The target was a DUF7341 domain-containing protein from Microbacterium, or possibly one domain of it. Its site combined helices, strands and loops, and held methionine, isoleucine and aromatic side chains alongside charged ones.

Target sequence: MTELLDAVDDLTLPKPVKVQTDDGYTWATEDALLVQLREAVSSSLNSGSGAGGSPSTRNVLDGDALQKAAIITSQIGDWCRMAGMTGDQITRDAVTDLRSWHAAFLSRDEPEEFYLGQLRAWAAQIRAMVNPPKVIEITAPCPICGQGSYTNDMGEDIRNPLVMTYRATDERFWRGARVLCRSCDNVWAGVDAMEELREELDEKDSA

The starting design was a 66-residue minibinder with three helices: SAQDRRDLREQLRDFLAMAKMITPEDAIELVEDLMNYIRNNMPETPLTKEYYNRFSEHRQELKRRL

Backbone model:
């Protein structure tokens, strides 16, 4: 019943969630967050591939998920060693090691504040990675910089530098929705800004 | 409530502005997400039902444009 156990459980155990239906709600199971992260890494590596061994083209998100998984696993291993666990007890499976760590940590009667904060940060970061904001491209040139394309980090010219992002489940409504020009980094956020952007795009189309 | 009415009105304005800047297919996905949000996260009142139905009408109009 501790906050620390809840944070460990959030990362290591599947959990029931309510899913609204037309007739009310039903219960579904959300996988453990560390399992979801592992699946996101695997899915990204296999995306777009048929029955072949060839990996698809990597993207920035793939690298971020892989790096985060590696860092979390390494830090859990460090925690295990600090709690007195030996190398034989550390499996390098993040789910197993984090649960073993928690058992060892409880026996040491040490302050939990640092670990609780880190576990909660990992949960938030994993949720952001496995449920990224939806991205919708706007097919008009940016009204500020005039660009109809931008060059990504790979040196490729990509059409439609204007993108709208939102999270369907992040706020009461999509108040976090925003438009970004990926060429000049100008940002529009909020209802008034969205209306101004639309008017500017209509004005440019007419001109 | 008065706050809920203001919020729903702003969401409708925001959707209409955004829908004019994106493809009909993307606008349908956006309005479906908003409709699901209302159904899942807001109390079932005459106000929320009214706006759910207004978004549904826009969804149907967008589908006809496909």
């Amino acid at each position: 019943m501790t906050e620390l156990l809840d944070a460990v459980d959030d990362l290591t155990l599947p959990k029931p969630v309510k899913v609204q239906t037309d007739d009310g709600y039903t219960w579904a199971t959300e996988d453990a967050l560390l399992v979801q992260l592992r699946e996101a890494v695997s899915s990204s590596l296999n995306s777009g591939s048929g029955a072949g061994g060839s990996p698809s083209t990597r993207n920035v998100l793939d690298g971020d998920a892989l790096q985060k998984a590696a860092i979390i696993t390494s830090q859990i291993g460090d925690w295990c060693r600090m709690a007195g666990m030996t190398g034989d007890q550390i499996t390098r499976d993040a789910v197993t090691d984090l649960r073993s760590w928690h058992a060892a940590f409880l026996s040491r009667d040490e302050p939990e504040e640092f670990y609780l904060g880190q576990l909660r940060a990992w949960a938030a970061q994993i949720r952001a990675m496995v449920n990224p904001p939806k991205v919708i491209e706007i097919t008009a040139p940016c009204p500020i910089c005039g660009q109809g394309s931008y060059t990504n980090d790979m040196g490729e010219d990509i059409r439609n530098p204007l993108v709208m992002t939102y999270r369907a489940t992040d706020e009461r409504f999509w108040r976090g929705a925003r438009v970004l020009c990926r060429s000049c980094d100008n940002v529009w956020a909020g209802v008034d800004a969205m209306e101004e952007l639309r008017e500017e795009l209509d004005e440019k189309d007419s001109a | 409530s008065a706050q809920d009415r203001r919020d729903l009105r702003e969401q409708l304005r925001d959707f209409l502005a955004m829908a004019k800047m994106i493809t009909p297919e993307d606008a349908i996905e956006l309005v479906e997400d908003l409709m699901n949000y209302i159904r899942n996260n807001m109390p079932e009142t005459p106000l929320t039902k009214e706006y759910y139905n207004r978004f549904s009408e826009h969804r149907q109009e967008l589908k006809r444009r496909l």

All structures and binding outcomes described here were computed, and none was measured in an experiment.

The first variant swapped Asp26 to Trp in the binder's second helix, where the aspartate had rested against target Ile136. This was predicted to impair binding, and the swap was not kept. The variant could not be placed reliably on the target, so its contacts offered no explanation.

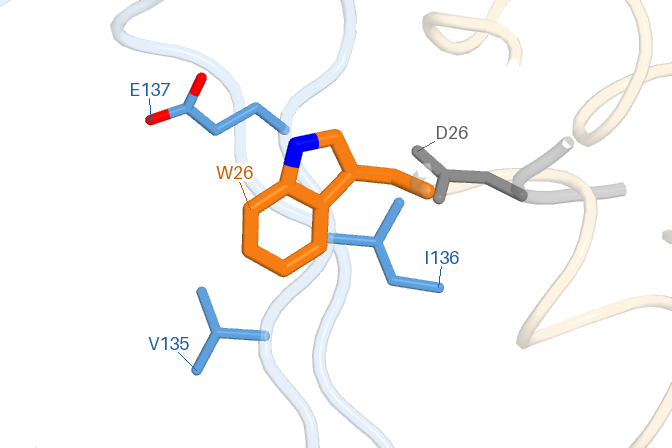
Asp26 to Trp near target Val135, Ile136 and Glu137, with the old side chain gray, the new one orange and target residues blue. Throughout, dashed lines are the polar contacts of just the one model drawn; a bond that most other predictions lack is treated as absent in the text.

Again from the starting design, Asp26 to Ile changed the same neighbor of target Ile136. The swap was expected to reduce affinity greatly, and its placement was also uncertain. A nonpolar neighbor was apparently not reason enough to make this position hydrophobic, and the aspartate stayed.

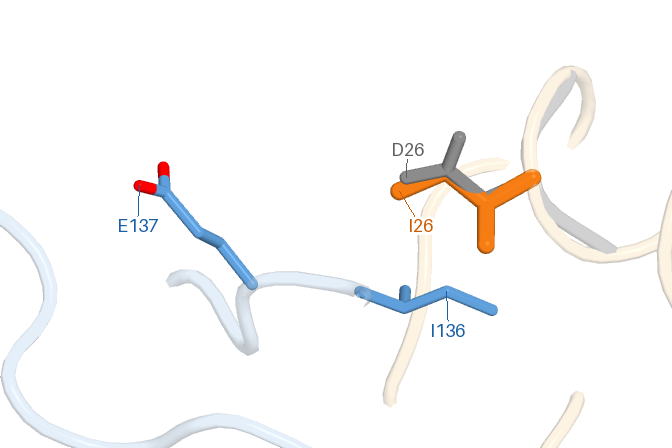
Asp26 to Ile, laid onto the earlier design's pose, beside target Ile136 and Glu137.

The next variant combined Asp14 to Phe in the first helix with Ser56 to Gln in the third. The aspartate had hydrogen-bonded to target Trp174 and touched Val191, while the serine had no lasting partner. The pair was predicted to improve binding greatly, giving the best design so far. Phe14 lay against target Met164 and Met194, and Gln56 made no steady contact. Binder Asp4, Asp7 and Leu8 also gained contacts with target Arg175, Val191 and Trp174, respectively. Burying a ring among methionines was the likelier cause, although neither swap was tested alone.

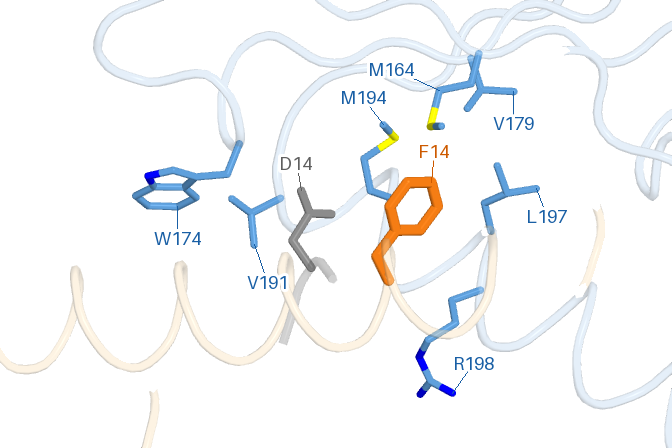
Asp14 to Phe among target residues including Met164, Trp174, Val191 and Met194.

Asp33 to Ala altered a second-helix residue that formed a salt bridge with target Lys134, hydrogen-bonded to Tyr166, and touched Ala168 and Phe173. It was predicted to destabilize the complex and was dropped. Alanine reached only target Phe173, probably offering too little surface to repay the lost interactions.

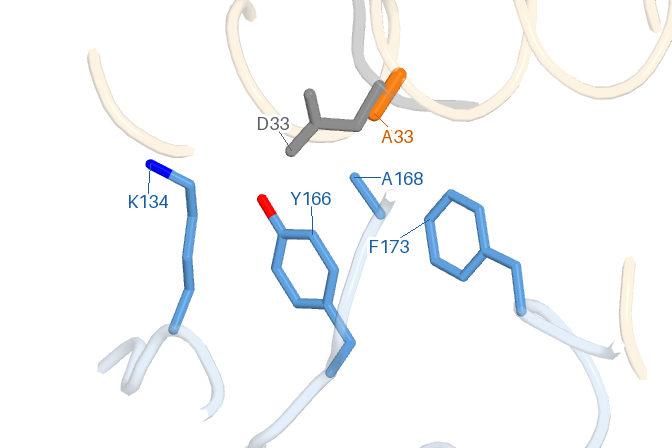
Asp33 to Ala with target Lys134, Tyr166, Ala168 and Phe173.

Phe14 to Val was then paired with Asn40 to Glu. The ring had contacted target Met164 and Met194, and the second-helix asparagine had touched target Lys18 and hydrogen-bonded to Gln20. The combination was predicted to be very damaging and was discarded. Val14 met target Val191, Met194 and Glu195 but missed Met164, Glu40 lacked the hydrogen bond, and the first helix lost salt bridges to target Arg175. Valine may have been too short, but either swap could have contributed.

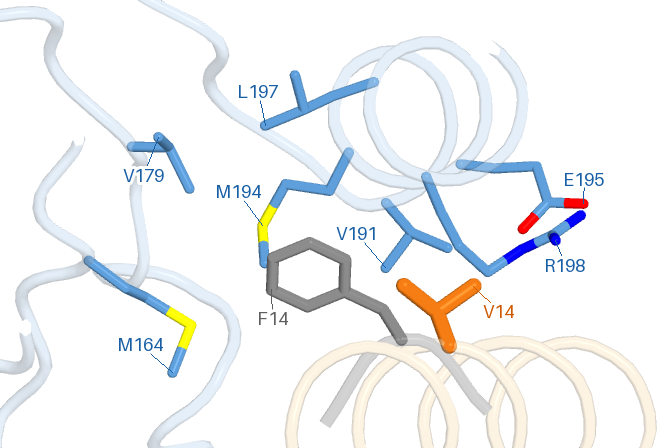
Phe14 to Val amid target residues including Met164, Val191, Met194 and Glu195.

In the first helix, Gln11 to Met replaced a residue that hydrogen-bonded to the backbone of target Trp174 and touched Val191 and Met194. It was expected to enhance affinity and was carried forward. Met11 lay against target Trp174 and the binder shifted, with its Asp7 pairing with target Arg172 and its Glu10 hydrogen-bonding to Trp174, while some other first-helix contacts lapsed. A flexible nonpolar chain plausibly suited the indole ring, though the repositioning may also have mattered.

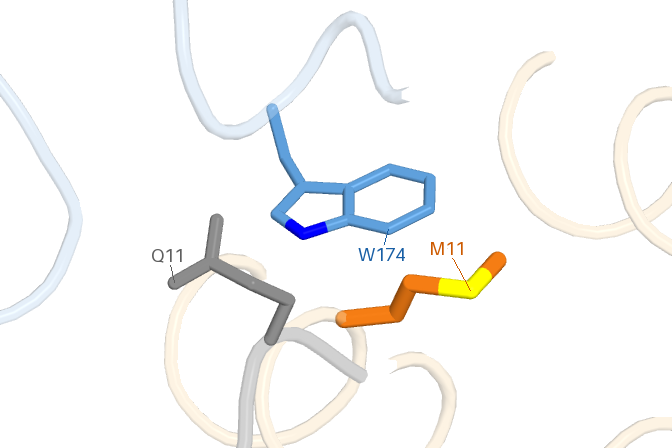
Gln11 to Met beside target Trp174, with the old binder laid onto the new pose.

Farther along that helix, Ala17 to Asp changed a small residue nestled against target Met194 and Glu195. The swap was predicted to impair binding and was not kept. Asp17 formed a salt bridge with target Arg198 but approached the target's negative Asp202, and the binder shifted, losing the new bonds made by its Asp7 and Glu10. Repulsion and the cost of stripping water from a carboxylate probably outweighed the added bridge.

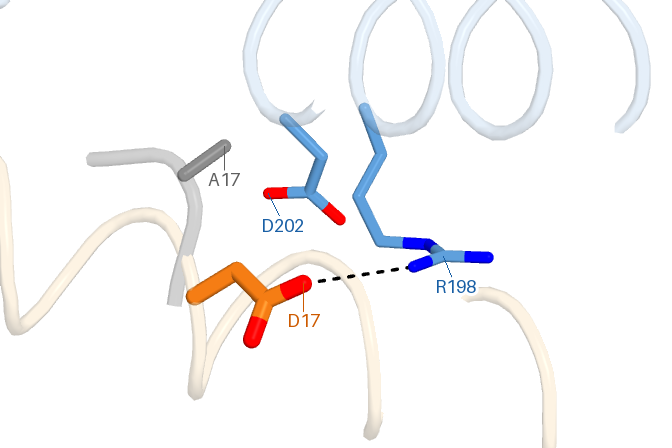
Ala17 to Asp near target Arg198 and Asp202, with the old binder laid onto the new pose.

Arg39 to Leu replaced a second-helix residue that touched target Gln20 and hydrogen-bonded to the backbone of Thr21 and Asp22. Predicted to stabilize the complex, this variant became the best design so far. Leucine settled against target Lys18, Val19, Gln20 and Tyr25, while binder Glu32 and Asn36 gained hydrogen bonds to target Gln20. A compact hydrophobic group seemed to fit these strands and let its neighbors engage.

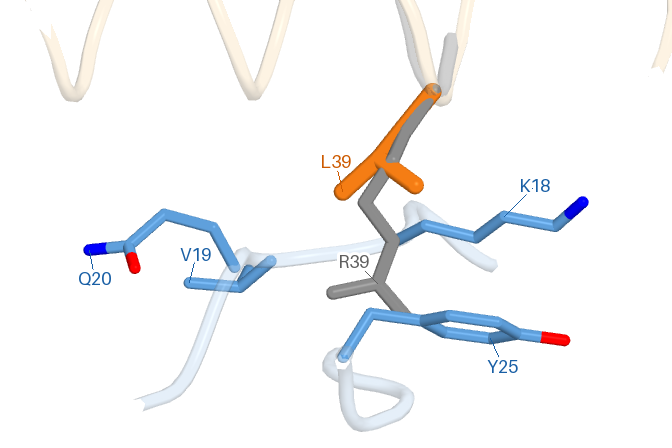
Arg39 to Leu with target Lys18, Val19, Gln20 and Tyr25, the old binder laid onto the new pose.

Lys20 to Ala shortened a first-helix side chain that leaned on target Arg198. It was predicted to be tolerated, with no clear gain, so lysine stayed. Alanine still touched the arginine, suggesting that lysine's length and charge added little.

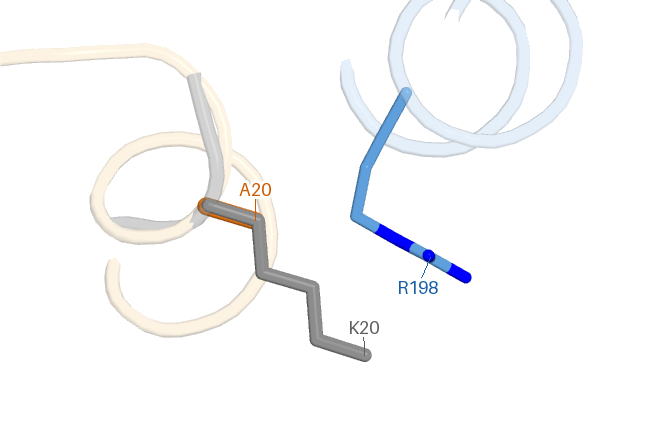
Lys20 to Ala next to target Arg198.

In the third helix, Arg59 to Lys changed a residue that hydrogen-bonded to target Gln20 and formed a salt bridge with Asp22. Expected affinity was about the same, and arginine was retained. Lysine preserved both bonds, and binder Gln60 added a hydrogen bond to target Asp22. Either positive side chain appeared to serve.

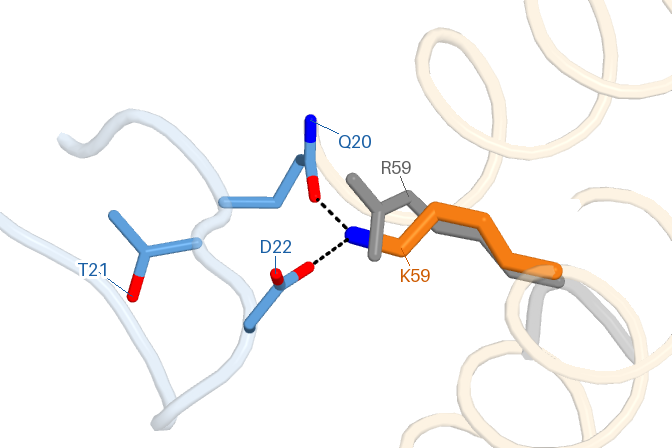
Arg59 to Lys with target Gln20, Thr21 and Asp22.

Arg59 to Glu reversed the charge of that same partner of target Gln20 and Asp22. This was expected to reduce affinity and was set aside. Glutamate only grazed target Gln20, and binder Glu32, Asn36 and Leu39 also lost contacts. Together with the lysine variant, this implied a preference for positive charge opposite the target's aspartate.

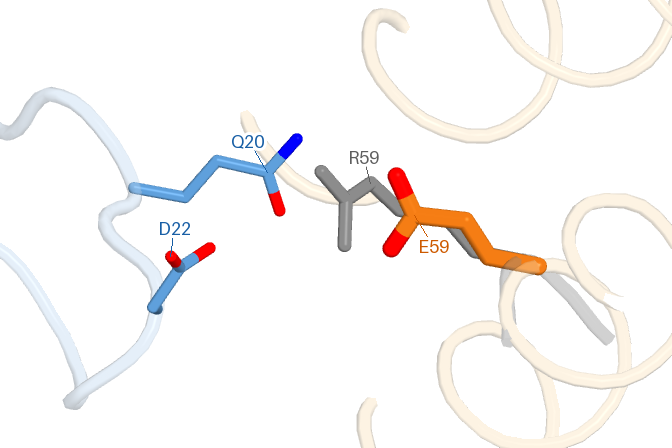
Arg59 to Glu with target Gln20 and Asp22.

Another variant joined Asp33 to Val with Tyr37 to Leu in the second helix. The aspartate had bonded to target Lys134 and Tyr166, and the tyrosine had spanned target Glu171 through Trp174, hydrogen-bonding to the Arg172 backbone. Binding was predicted to be essentially unchanged, and neither swap was adopted. Both new residues contacted target Phe173, as did binder Phe14, while binder Glu29 lost its bridge to target Lys134. Nonpolar packing may have offset the missing polar bonds.

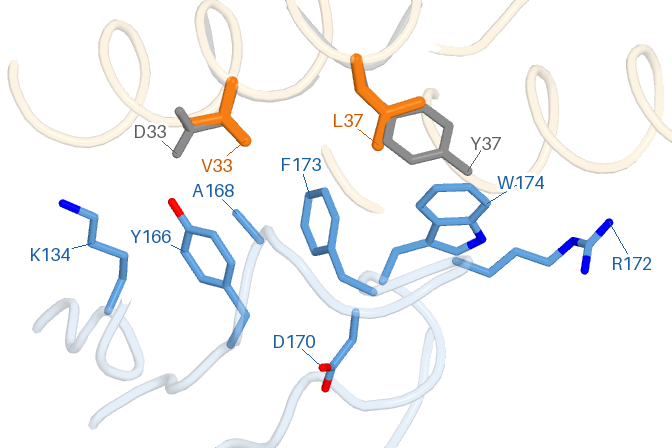
Tyr37 to Leu and Asp33 to Val with target residues including Lys134, Tyr166, Arg172 and Phe173.

Lys20 to Glu came together with Asn40 to Glu. The binder's lysine had leaned on target Arg198, and its asparagine had hydrogen-bonded to the backbone of target Lys18. The pair was predicted to destabilize the complex and was dropped. Glu20 still touched target Arg198 but sat near the like-charged Asp202, Glu40 merely brushed target Lys18, and binder Glu32 and Asn36 lost their hydrogen bonds to target Gln20. Repulsion, the lost bonds or both could have been responsible.

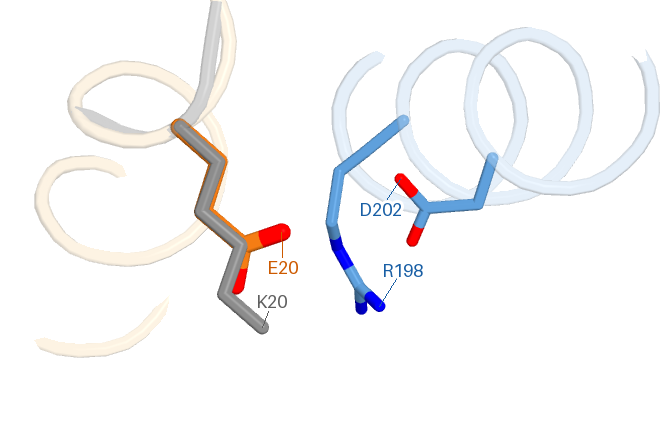
Lys20 to Glu near target Arg198 and Asp202.

Asp33 to Ile, made alone, again replaced the partner of target Lys134 and Tyr166. It was predicted to be neutral, so aspartate remained. Isoleucine lay against target Tyr166 and Phe173, though binder Ala17 and Tyr37 lost some contacts. Unlike alanine, a branched side chain seemed large enough to compensate for the aspartate's bonds.

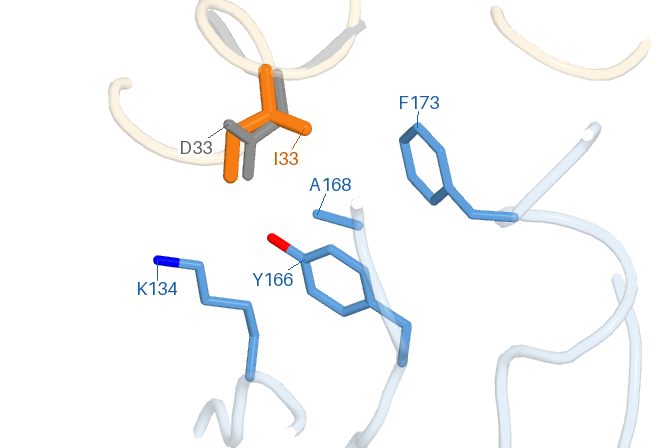
Asp33 to Ile with target Lys134, Tyr166, Ala168 and Phe173.

Ala17 to Thr enlarged the first-helix residue beside target Met194 and Glu195. The swap was predicted to be tolerated without benefit, and alanine stayed. Threonine kept both contacts and reached target Arg198, while binder Arg13 lost its packing against target Glu195. The position appeared to accept a small uncharged group more readily than an aspartate.

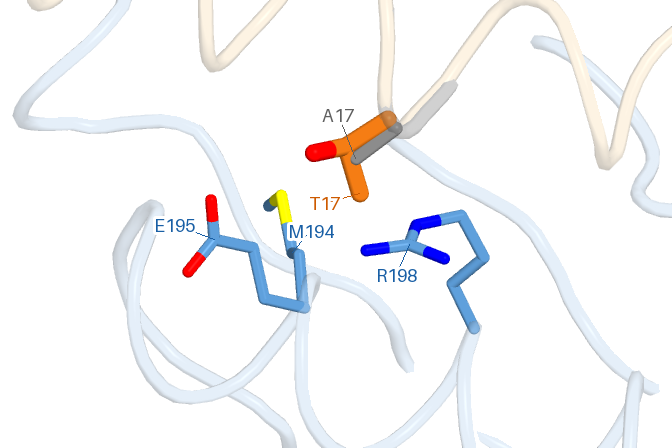
Ala17 to Thr with target Met194, Glu195 and Arg198.

The best design overall carried Gln11 to Met, Asp14 to Phe, Arg39 to Leu and Ser56 to Gln. It was predicted to bind far better than the starting design, and its interface was modelled with confidence.

Final sequence: SAQDRRDLREMLRFFLAMAKMITPEDAIELVEDLMNYILNNMPETPLTKEYYNRFQEHRQELKRRL

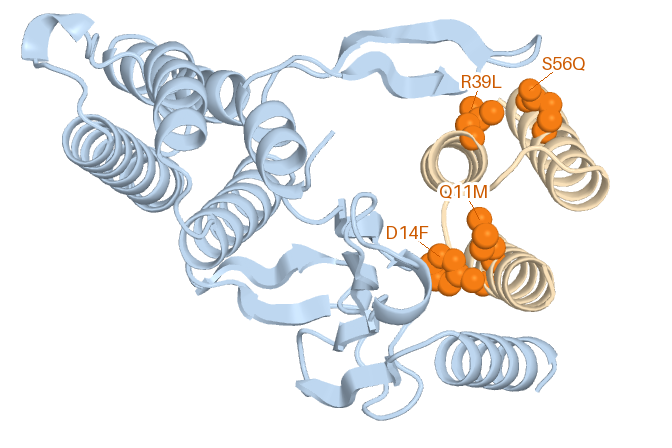
The whole final complex, with the target pale blue, the binder pale orange and the side chains that differ from the start as orange spheres.

The predictions favored a binder with a nonpolar center: an aromatic ring at position 14 against target Met164 and Met194, and methionine at 11 against target Trp174. Binder Met18, Met21 and Ile22, never varied, extended this surface toward target Ile138. Near the target's Lys18 to Tyr25 segment, they favored leucine at binder position 39 and arginine or lysine at 59. Position 33 accepted aspartate or a branched nonpolar side chain, and position 17 suited a small uncharged one. They disfavored tryptophan or isoleucine at 26, alanine at 33 and negative charge at 17 or 59, along with valine at 14 and glutamate at 20 or 40, although these last three were tried only in pairs.